# Designing a minibinder for ribosomal protein eL22

The target is large ribosomal subunit protein eL22.

Target sequence: MAPVKKSVMKGGKKKKQVLKFTLDCTHPVEDGIMDAANFEQFLQERIKVNGKAGNLGGGVVTIERSKSKITVTSEVPFSKRYLKYLTKKYLKKNNLRDWLRVVANSKESYELRYFQINQDEEEEEEED

Starting binder sequence: QEEESSEEKMAAALKLLDERAKELEPLADAVLDRPDGSEGSEAEEEKIDQMYQNAMDEAIAIIQ

The two are predicted to dock like this:
């Protein structure tokens, strides 16, 4: 597994009022318990703009997938926490919530990680 | 040259949205932790969905 590089910093001189968030689903997708295309479609159907779901406001919000990573781009204010909520909702509907947690990798990204499955494991709270 | 008020509006909108989303997160977690099939669970999820969407609509209004 190649290490995650953070050598590219976000260097925009000023915000163009475009927000970009990433959901990394590599682990569960590689294990065959989650379908990245299905999750992408779930997000497309659930994100409402101007009260209408399913069309992403004609391109105001864009959802793209590269293999197991989903990128959400928004020209309007959009909450990273809303994506976390929708992701948890997807996990619940697919009976994966007991297996997977949504972990913040950075200020603009999440990753799906497995819970530890050790009966003598010390439990520690996740840091945000 | 640059419209700093537009950037300031976006920052204000994002701050409002983040505050609303932080308040909603424990409520949303409580709803999602309910057993599947319990009465009202789906209706409560719909209310949470609407609360997030209302917050985003309010934030969008700030930048318009």
């Amino acid at each position: 597994m190649a290490p995650v590089k953070k050598s590219v910093m976000k260097g925009g001189k000023k915000k163009k009022q475009v927000l970009k968030f990433t959901l990394d689903c590599t682990h569960p997708v590689e294990d065959g318990i989650m379908d990245a295309a299905n999750f992408e479609q779930f997000l497309q159907e659930r994100i409402k703009v101007n009260g209408k779901a399913g069309n992403l406001g004609g391109g105001v919000v864009t959802i793209e997938r590269s293999k197991s990573k989903i990128t959400v781009t928004s020209e309007v204010p959009f909450s990273k926490r809303y994506l976390k909520y929708l992701t948890k909702k997807y996990l619940k509907k697919n009976n994966l919530r007991d297996w997977l947690r949504v972990v913040a990798n950075s200020k603009e990204s999440y990753e799906l990680r497995y819970f530890q499955i050790n009966q003598d494991e010390e439990e520690e709270e996740e840091e945000d | 040259q640059e419209e700093e008020s537009s950037e300031e509006k976006m920052a204000a909108a994002l701050k409002l949205l983040d505050e609303r989303a932080k308040e909603l997160e424990p409520l949303a977690d409580a709803v999602l932790d309910r057993p599947d099939g319990s009465e009202g669970s789906e209706a409560e999820e719909e209310k949470i969905d609407q609360m997030y969407q209302n917050a985003m609509d309010e934030a969008i209004a700030i930048i318009q």

Every complex here is a computer model, and every binding outcome is predicted from those models rather than measured.

## The target helix around Y85

Q: What does K22E + A28L + Y52V do to the starting binder? Its K22 lies against the like-charged target R81, A28 against target Y85, and Y52 against target Y82 and Y85.

A: Predicted binding is reduced, so the start remains the working design. The charge repulsion disappears and L28 reaches target K88, but binder L32, E45 and D49 lose contacts with target Y85. V52 touches both tyrosines, though probably covering them less well than a ring.

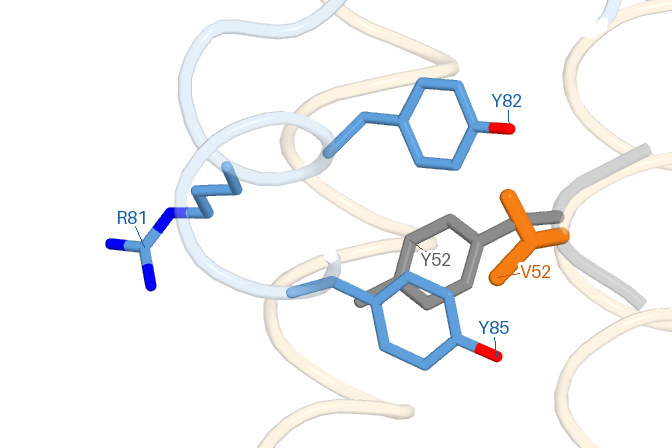
Y52V beside target R81, Y82 and Y85, with the old side chain gray, the new one orange and the target's residues blue. The close-ups each come from a single predicted structure, whose polar contacts are dashed; the description keeps to bonds found in a majority of the models.

Q: What about M10L + L32Y + D49W? M10 touches target Q17 and P77, L32 rests on target Y85, K88 and K89, and D49 bonds to target R46, K89 and Y85.

A: This is a far poorer predicted binder. L10 loses target P77, Y32 loses target K88 and a backbone bond to K92, and W49 trades its salt bridges for target K48 and Y82. Any of these losses could contribute.

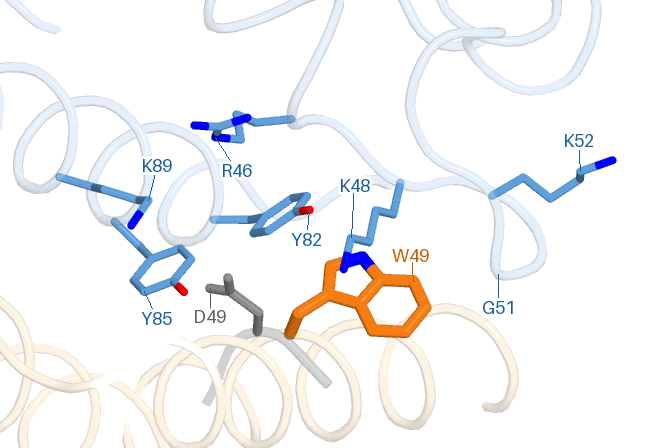
D49W with target R46, K48, Y82, Y85 and K89.

Q: Can L17K + L32A + Y52R be accommodated? L17 covers target P77, F78 and S79, L32 lies along target Y85, K88 and K89, and Y52 meets both target tyrosines.

A: The combination is predicted to be very harmful. The model finds no reliable placement, so new contacts cannot be read. Plausibly, too much nonpolar surface is removed while positive charge is brought to an already basic face.

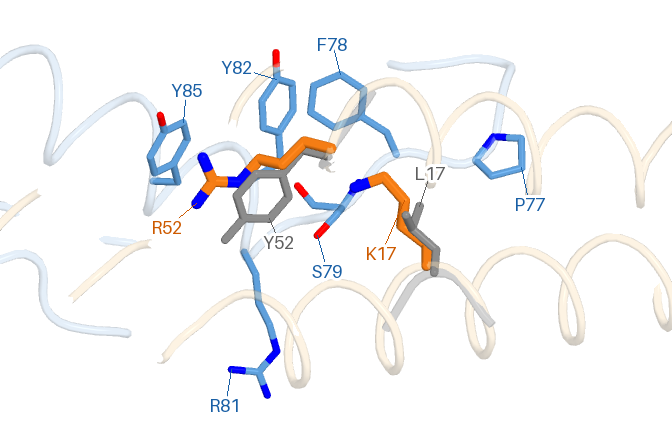
Y52R and L17K, laid onto the working design's pose, with target P77, F78, R81, Y82 and Y85.

Q: How does E25R + I48M + A59H fare? E25 forms salt bridges with target R81 and K84, I48 touches target Y85, and A59 touches target P77.

A: Predicted binding is essentially unchanged, and the working design stays. M48 and H59 keep their partners, while R25 has none. New salt bridges from binder D36 and E45 to target K93 may offset the loss.

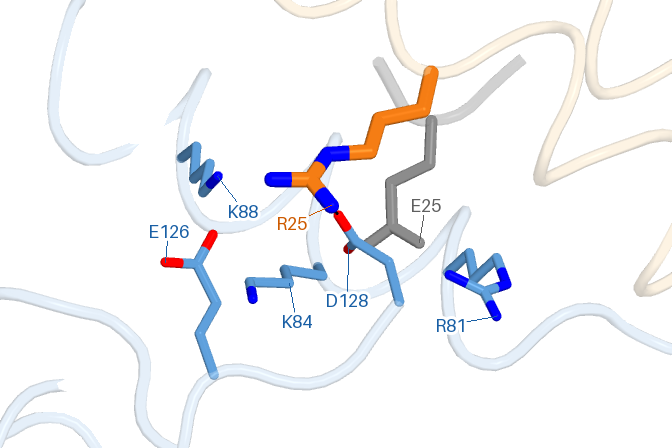
E25R with target R81, K84 and K88.

Q: And R34M + I48V + D49E? The loop residue R34 bonds through its backbone to target K92, I48 touches target Y85, and D49 pairs with target R46 and K89.

A: Predicted binding is improved, and this becomes the working design. M34 and V48 keep the old contacts. E49 retains both salt bridges and reaches target L86, while binder E46 also pairs with target R46 and K89. Extra reach and one fewer positive charge may both help.

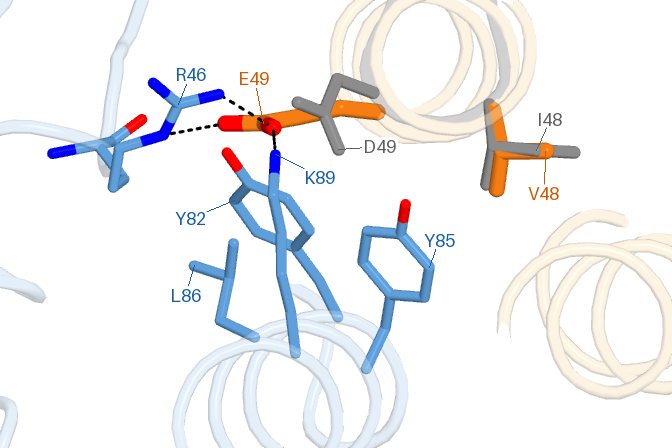
D49E and I48V with target R46, Y85, L86 and K89.

Q: What follows from D18A + L32F + E45L? D18 pairs with target R81, L32 lies on target Y85, K88 and K89, and E45 contacts target Y85, K89 and K92.

A: The set is predicted to be harmless, but is not kept. Both acids' salt bridges vanish, yet F32 covers the same three residues and L45 settles against target Y85. Nonpolar contact may compensate for the lost charges.

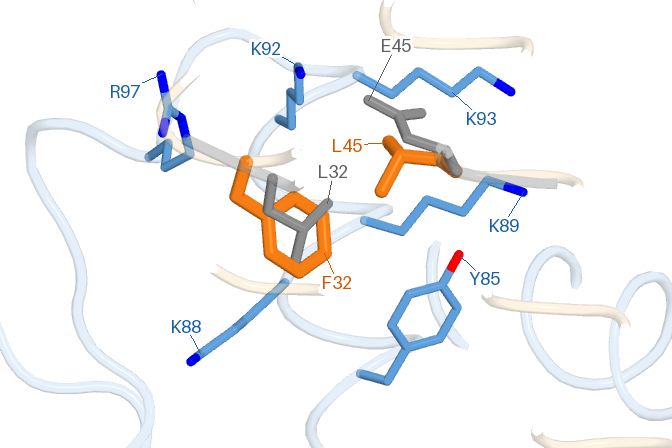
L32F and E45L with target Y85, K88, K89 and K92.

## The P77 loop and the Y82 region

Q: What happens with M10L + K22M + Y52K? M10 touches target Q17, V76 and P77, K22 touches target R81, and Y52 spans target R81, Y82 and Y85.

A: Predicted binding is sharply reduced. L10 retains only target Q17, M22 stays on target R81, and K52 keeps only the tyrosines. Branched leucine again falls short of the loop, and lysine probably substitutes poorly for a ring amid positive charges.

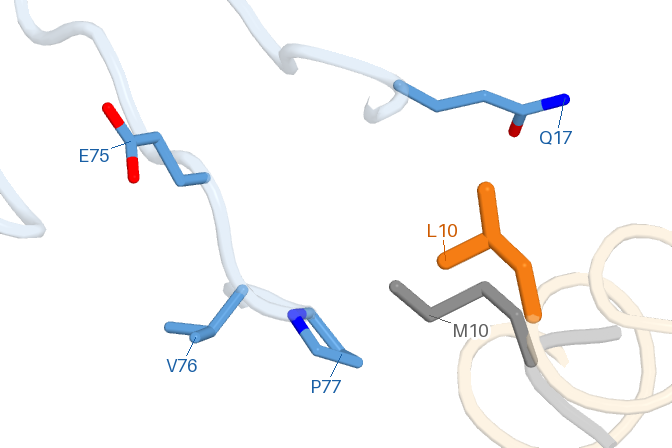
M10L with target Q17, V76 and P77.

Q: Does E3R + S6G + I60V make a difference? E3 has no lasting partner, S6 grazes target Q17, and I60 rests on target V76 and P77.

A: Predicted binding hardly moves, and the working design stands. R3 and G6 make no stable contact, and V60 keeps only target V76. These positions seem peripheral enough to tolerate such changes.

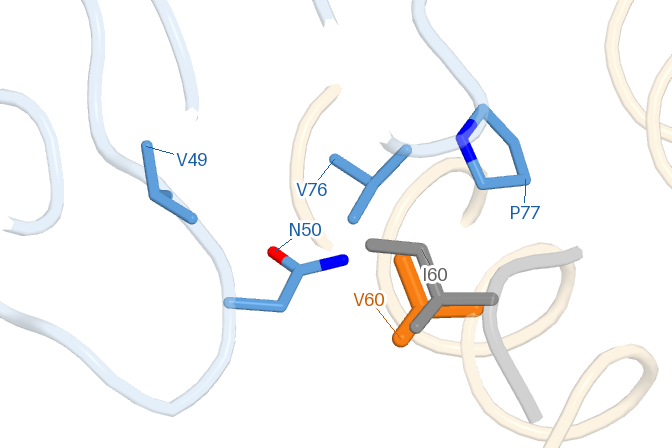
I60V with target V76 and P77.

Q: Where does K22R + D36E + E49L lead? K22 touches target R81, D36 touches target K92, and E49 pairs with target R46 and K89.

A: It gives a better predicted binder, the new working design. R22 stays against target R81, E36 extends to target K93, and binder E45 gains a salt bridge to target K89. L49 only brushes its neighbors, so the gain may come from elsewhere, and its salt bridges appear dispensable here.

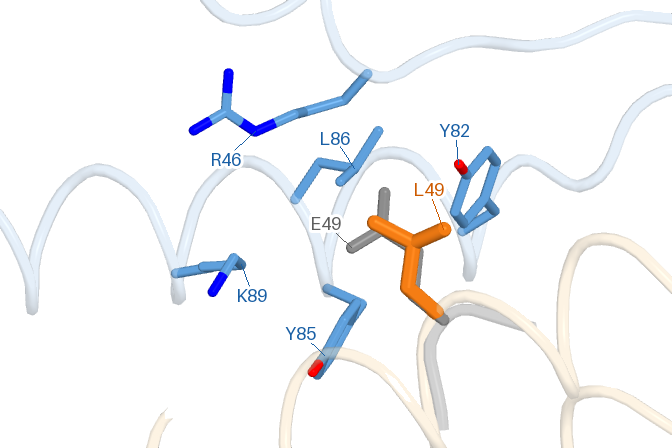
E49L with target R46, Y82, Y85, L86 and K89.

Q: What of S6A + D18E + Q53F? S6 bonds through its backbone to target Q17, D18 pairs with target R81, and Q53 hydrogen-bonds to target Y82 and the backbone of target R46.

A: These replacements are predicted to be harmful. E18 keeps the salt bridge and F53 lies on target N50 and Y82, but the hydrogen bonds at binder positions 6 and 53 disappear. The new packing may not repay that cost.

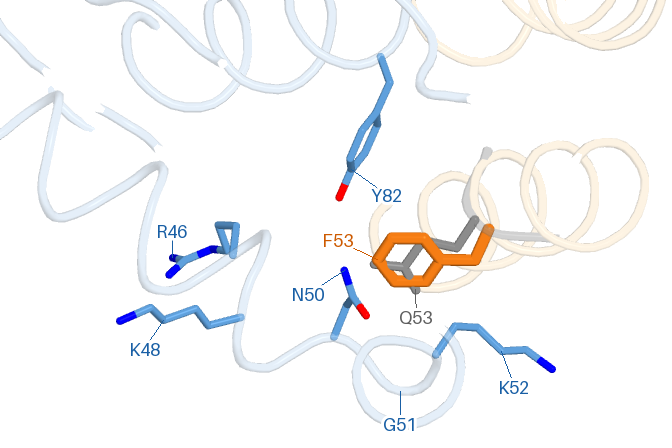
Q53F with target R46, K48, N50 and Y82.

## The basic residues flanking the tyrosines

Q: How does the binder take R22V + L32K + M34Q? R22 touches target R81, L32 lies on target Y85, K88 and K89, and the backbones of L32 and M34 bond to target K92.

A: Predicted binding is greatly reduced. V22 scarcely reaches target R81, Q34 loses its bond, and K32 sits near target K88 without leucine's packing. Charge repulsion in place of nonpolar contact is a likely contributor.

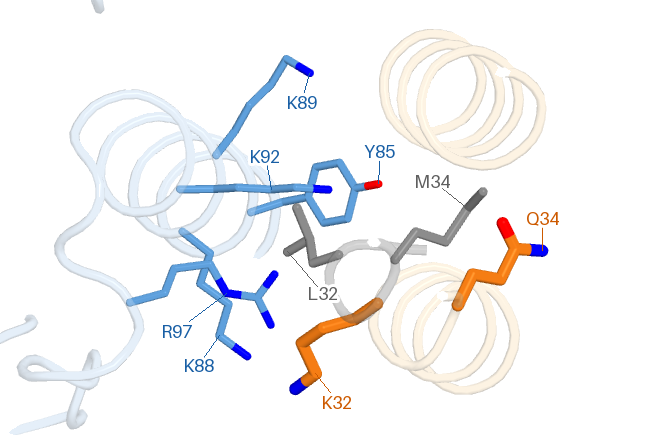
L32K and M34Q with target Y85, K88, K89 and K92.

Q: What does D18E + L49E + Q53F bring? D18 pairs with target R81, L49 brushes target R46, Y82, Y85 and L86, and Q53 hydrogen-bonds to target R46 and Y82.

A: The combination is predicted to be helpful and becomes the working design. E18 adds packing against target R81, and F53 covers target N50, L56 and Y82. E49 pairs with target R46 and hydrogen-bonds to target N50 and Y82. D18E + Q53F fared worse alongside S6A and L49, so context matters: glutamate may supply the bonding that phenylalanine cannot, though retaining S6 could also count.

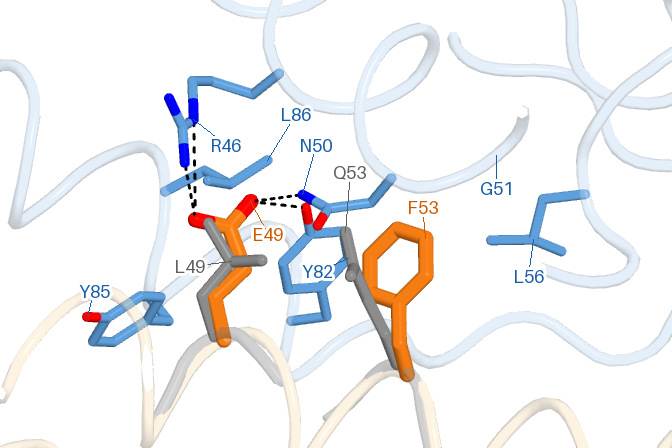
L49E and Q53F with target R46, N50, L56 and Y82.

Q: Is there room for E25W + E36W + E46D? E25 pairs with target R81 and K84, E36 touches target K92 and K93, and E46 pairs with target R46.

A: The result is a much poorer predicted binder. W25 spreads over target R81, Y82 and Y85, W36 keeps both lysines, and D46 loses its partner. The binder shifts, pulling its E18 and A21 off target R81. Since E25R was tolerated, bulk seems a likelier problem at 25 than lost salt bridges.

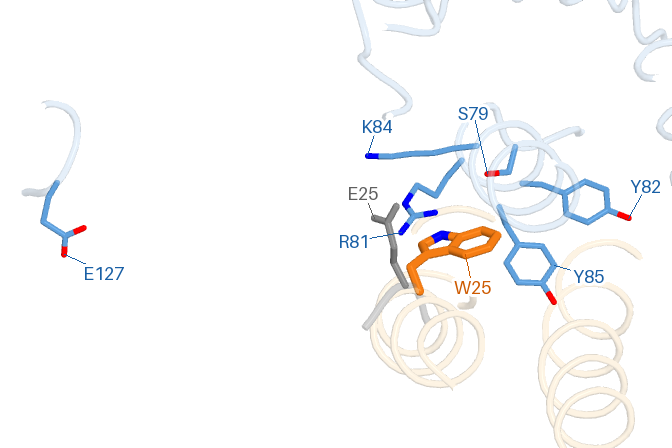
E25W with target R81, Y82, K84 and Y85.

Q: What about R22Q + A43E + E49D? R22 touches target R81, A43 has no stable partner, and E49 bonds to target R46, N50 and Y82.

A: Predicted binding is reduced. Q22 stays on target R81 and E43 finds no partner. D49 keeps target R46 but turns toward target Y85 and K89, leaving N50 and Y82. The shorter acid may complement F53 less well.

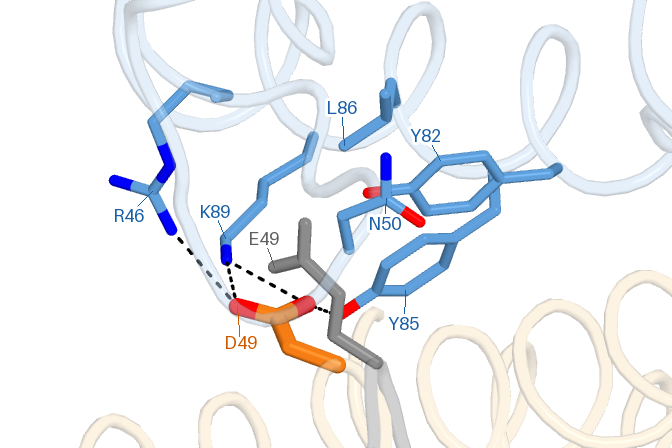
E49D with target R46, N50, Y82, Y85 and K89.

## The edges of the interface

Q: What is the effect of A13L + E36L + S41N? A13 rests on target P77, E36 touches target K92 and K93, and S41 grazes target K92.

A: It is predicted to be strongly harmful. L36 keeps only target K92, and N41 makes no lasting contact. L13 touches target P77, but binder L14 and L17 lose it, suggesting that the larger side chain props the helix away.

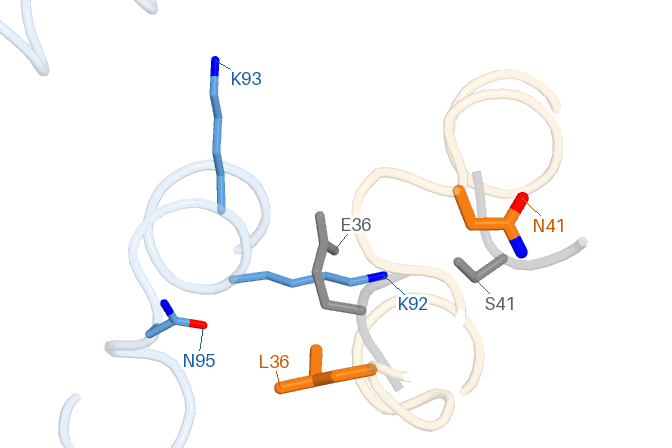
E36L and S41N with target K92, K93 and N95.

Q: How about E18R + E49N + F53I? E18 pairs with target R81, E49 bonds to target R46, N50 and Y82, and F53 covers target N50, L56 and Y82.

A: Predicted binding is about unchanged, and the working design stays. R18 moves to target D128, N49 still hydrogen-bonds to target Y82, and I53 only grazes that ring. Binder E42 gains a salt bridge to target K89, but the contacts do not really explain this tolerance.

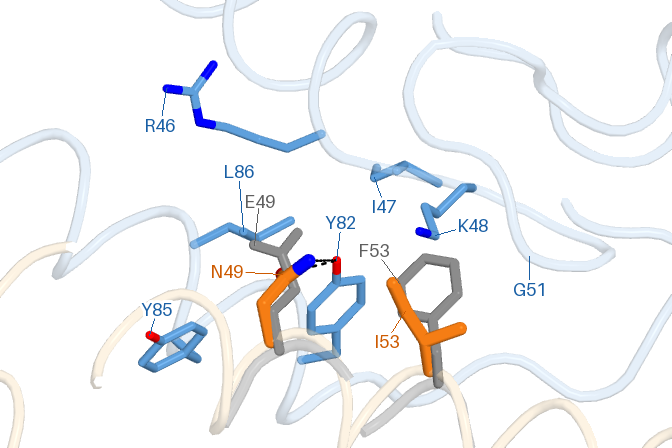
E49N and F53I with target R46, Y82 and Y85.

Q: What comes of K9R + A28G + E39P? Neither K9 nor E39 has a lasting partner, while A28 rests on target Y85.

A: This design is a poorer predicted binder. R9 and P39 remain without partners, G28 scarcely touches target Y85, and binder E49 loses its bonds to target N50 and Y82. Glycine removes a methyl group from the contact and may loosen the helix.

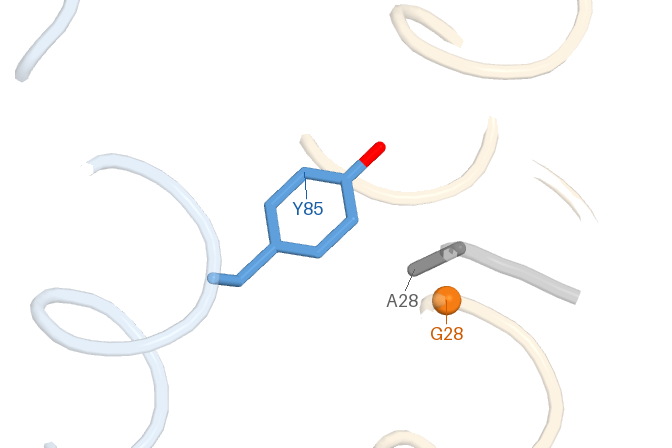
A28G with target Y85.

## The whole interface

The best design is the one produced by D18E + L49E + Q53F. It differs from the start by D18E + K22R + R34M + D36E + I48V + D49E + Q53F and is a far better predicted binder, with a confidently modeled interface.

Final sequence: QEEESSEEKMAAALKLLEERARELEPLADAVLDMPEGSEGSEAEEEKVEQMYFNAMDEAIAIIQ

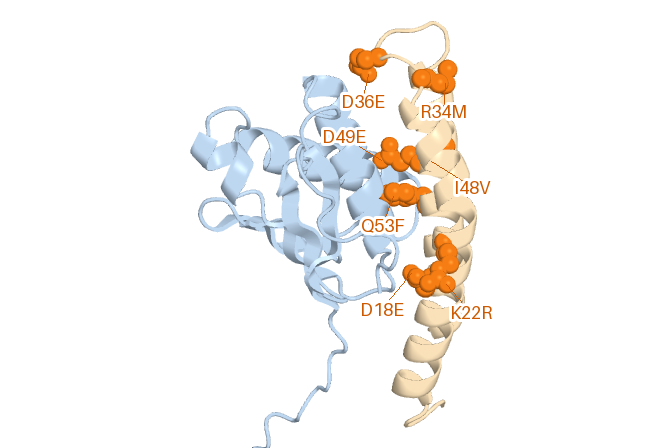
The final complex, with the target pale blue, the binder pale orange and side chains that differ from the start as orange spheres.

What does eL22 want from a binder? Replacements always came in groups, so individual preferences are inferences. The predictions favor two nonpolar patches. Around target P77 and F78, the binder uses M10, a small A13, L14, L17 and M56. Along target Y82 and Y85, it uses an aromatic Y52, a small A28, V48 and leucine or phenylalanine at 32.

Around these patches, the predictions favor acids facing the target's positive charges: binder E18 and E25 at target R81, D29 at target K88, and E36 and E45 near target K92. Several such salt bridges can be lost without predicted harm. Binder E49 with F53 suits target N50 and Y82, although other residues are tolerated, and R22 can lie against target R81 despite their like charges.

The designs with reduced predicted binding suggest avoiding positive charge at binder positions 17, 32 and 52, extra bulk at 13, tryptophan at 25 or 49, leucine at 10, and either leucine or glycine at 28.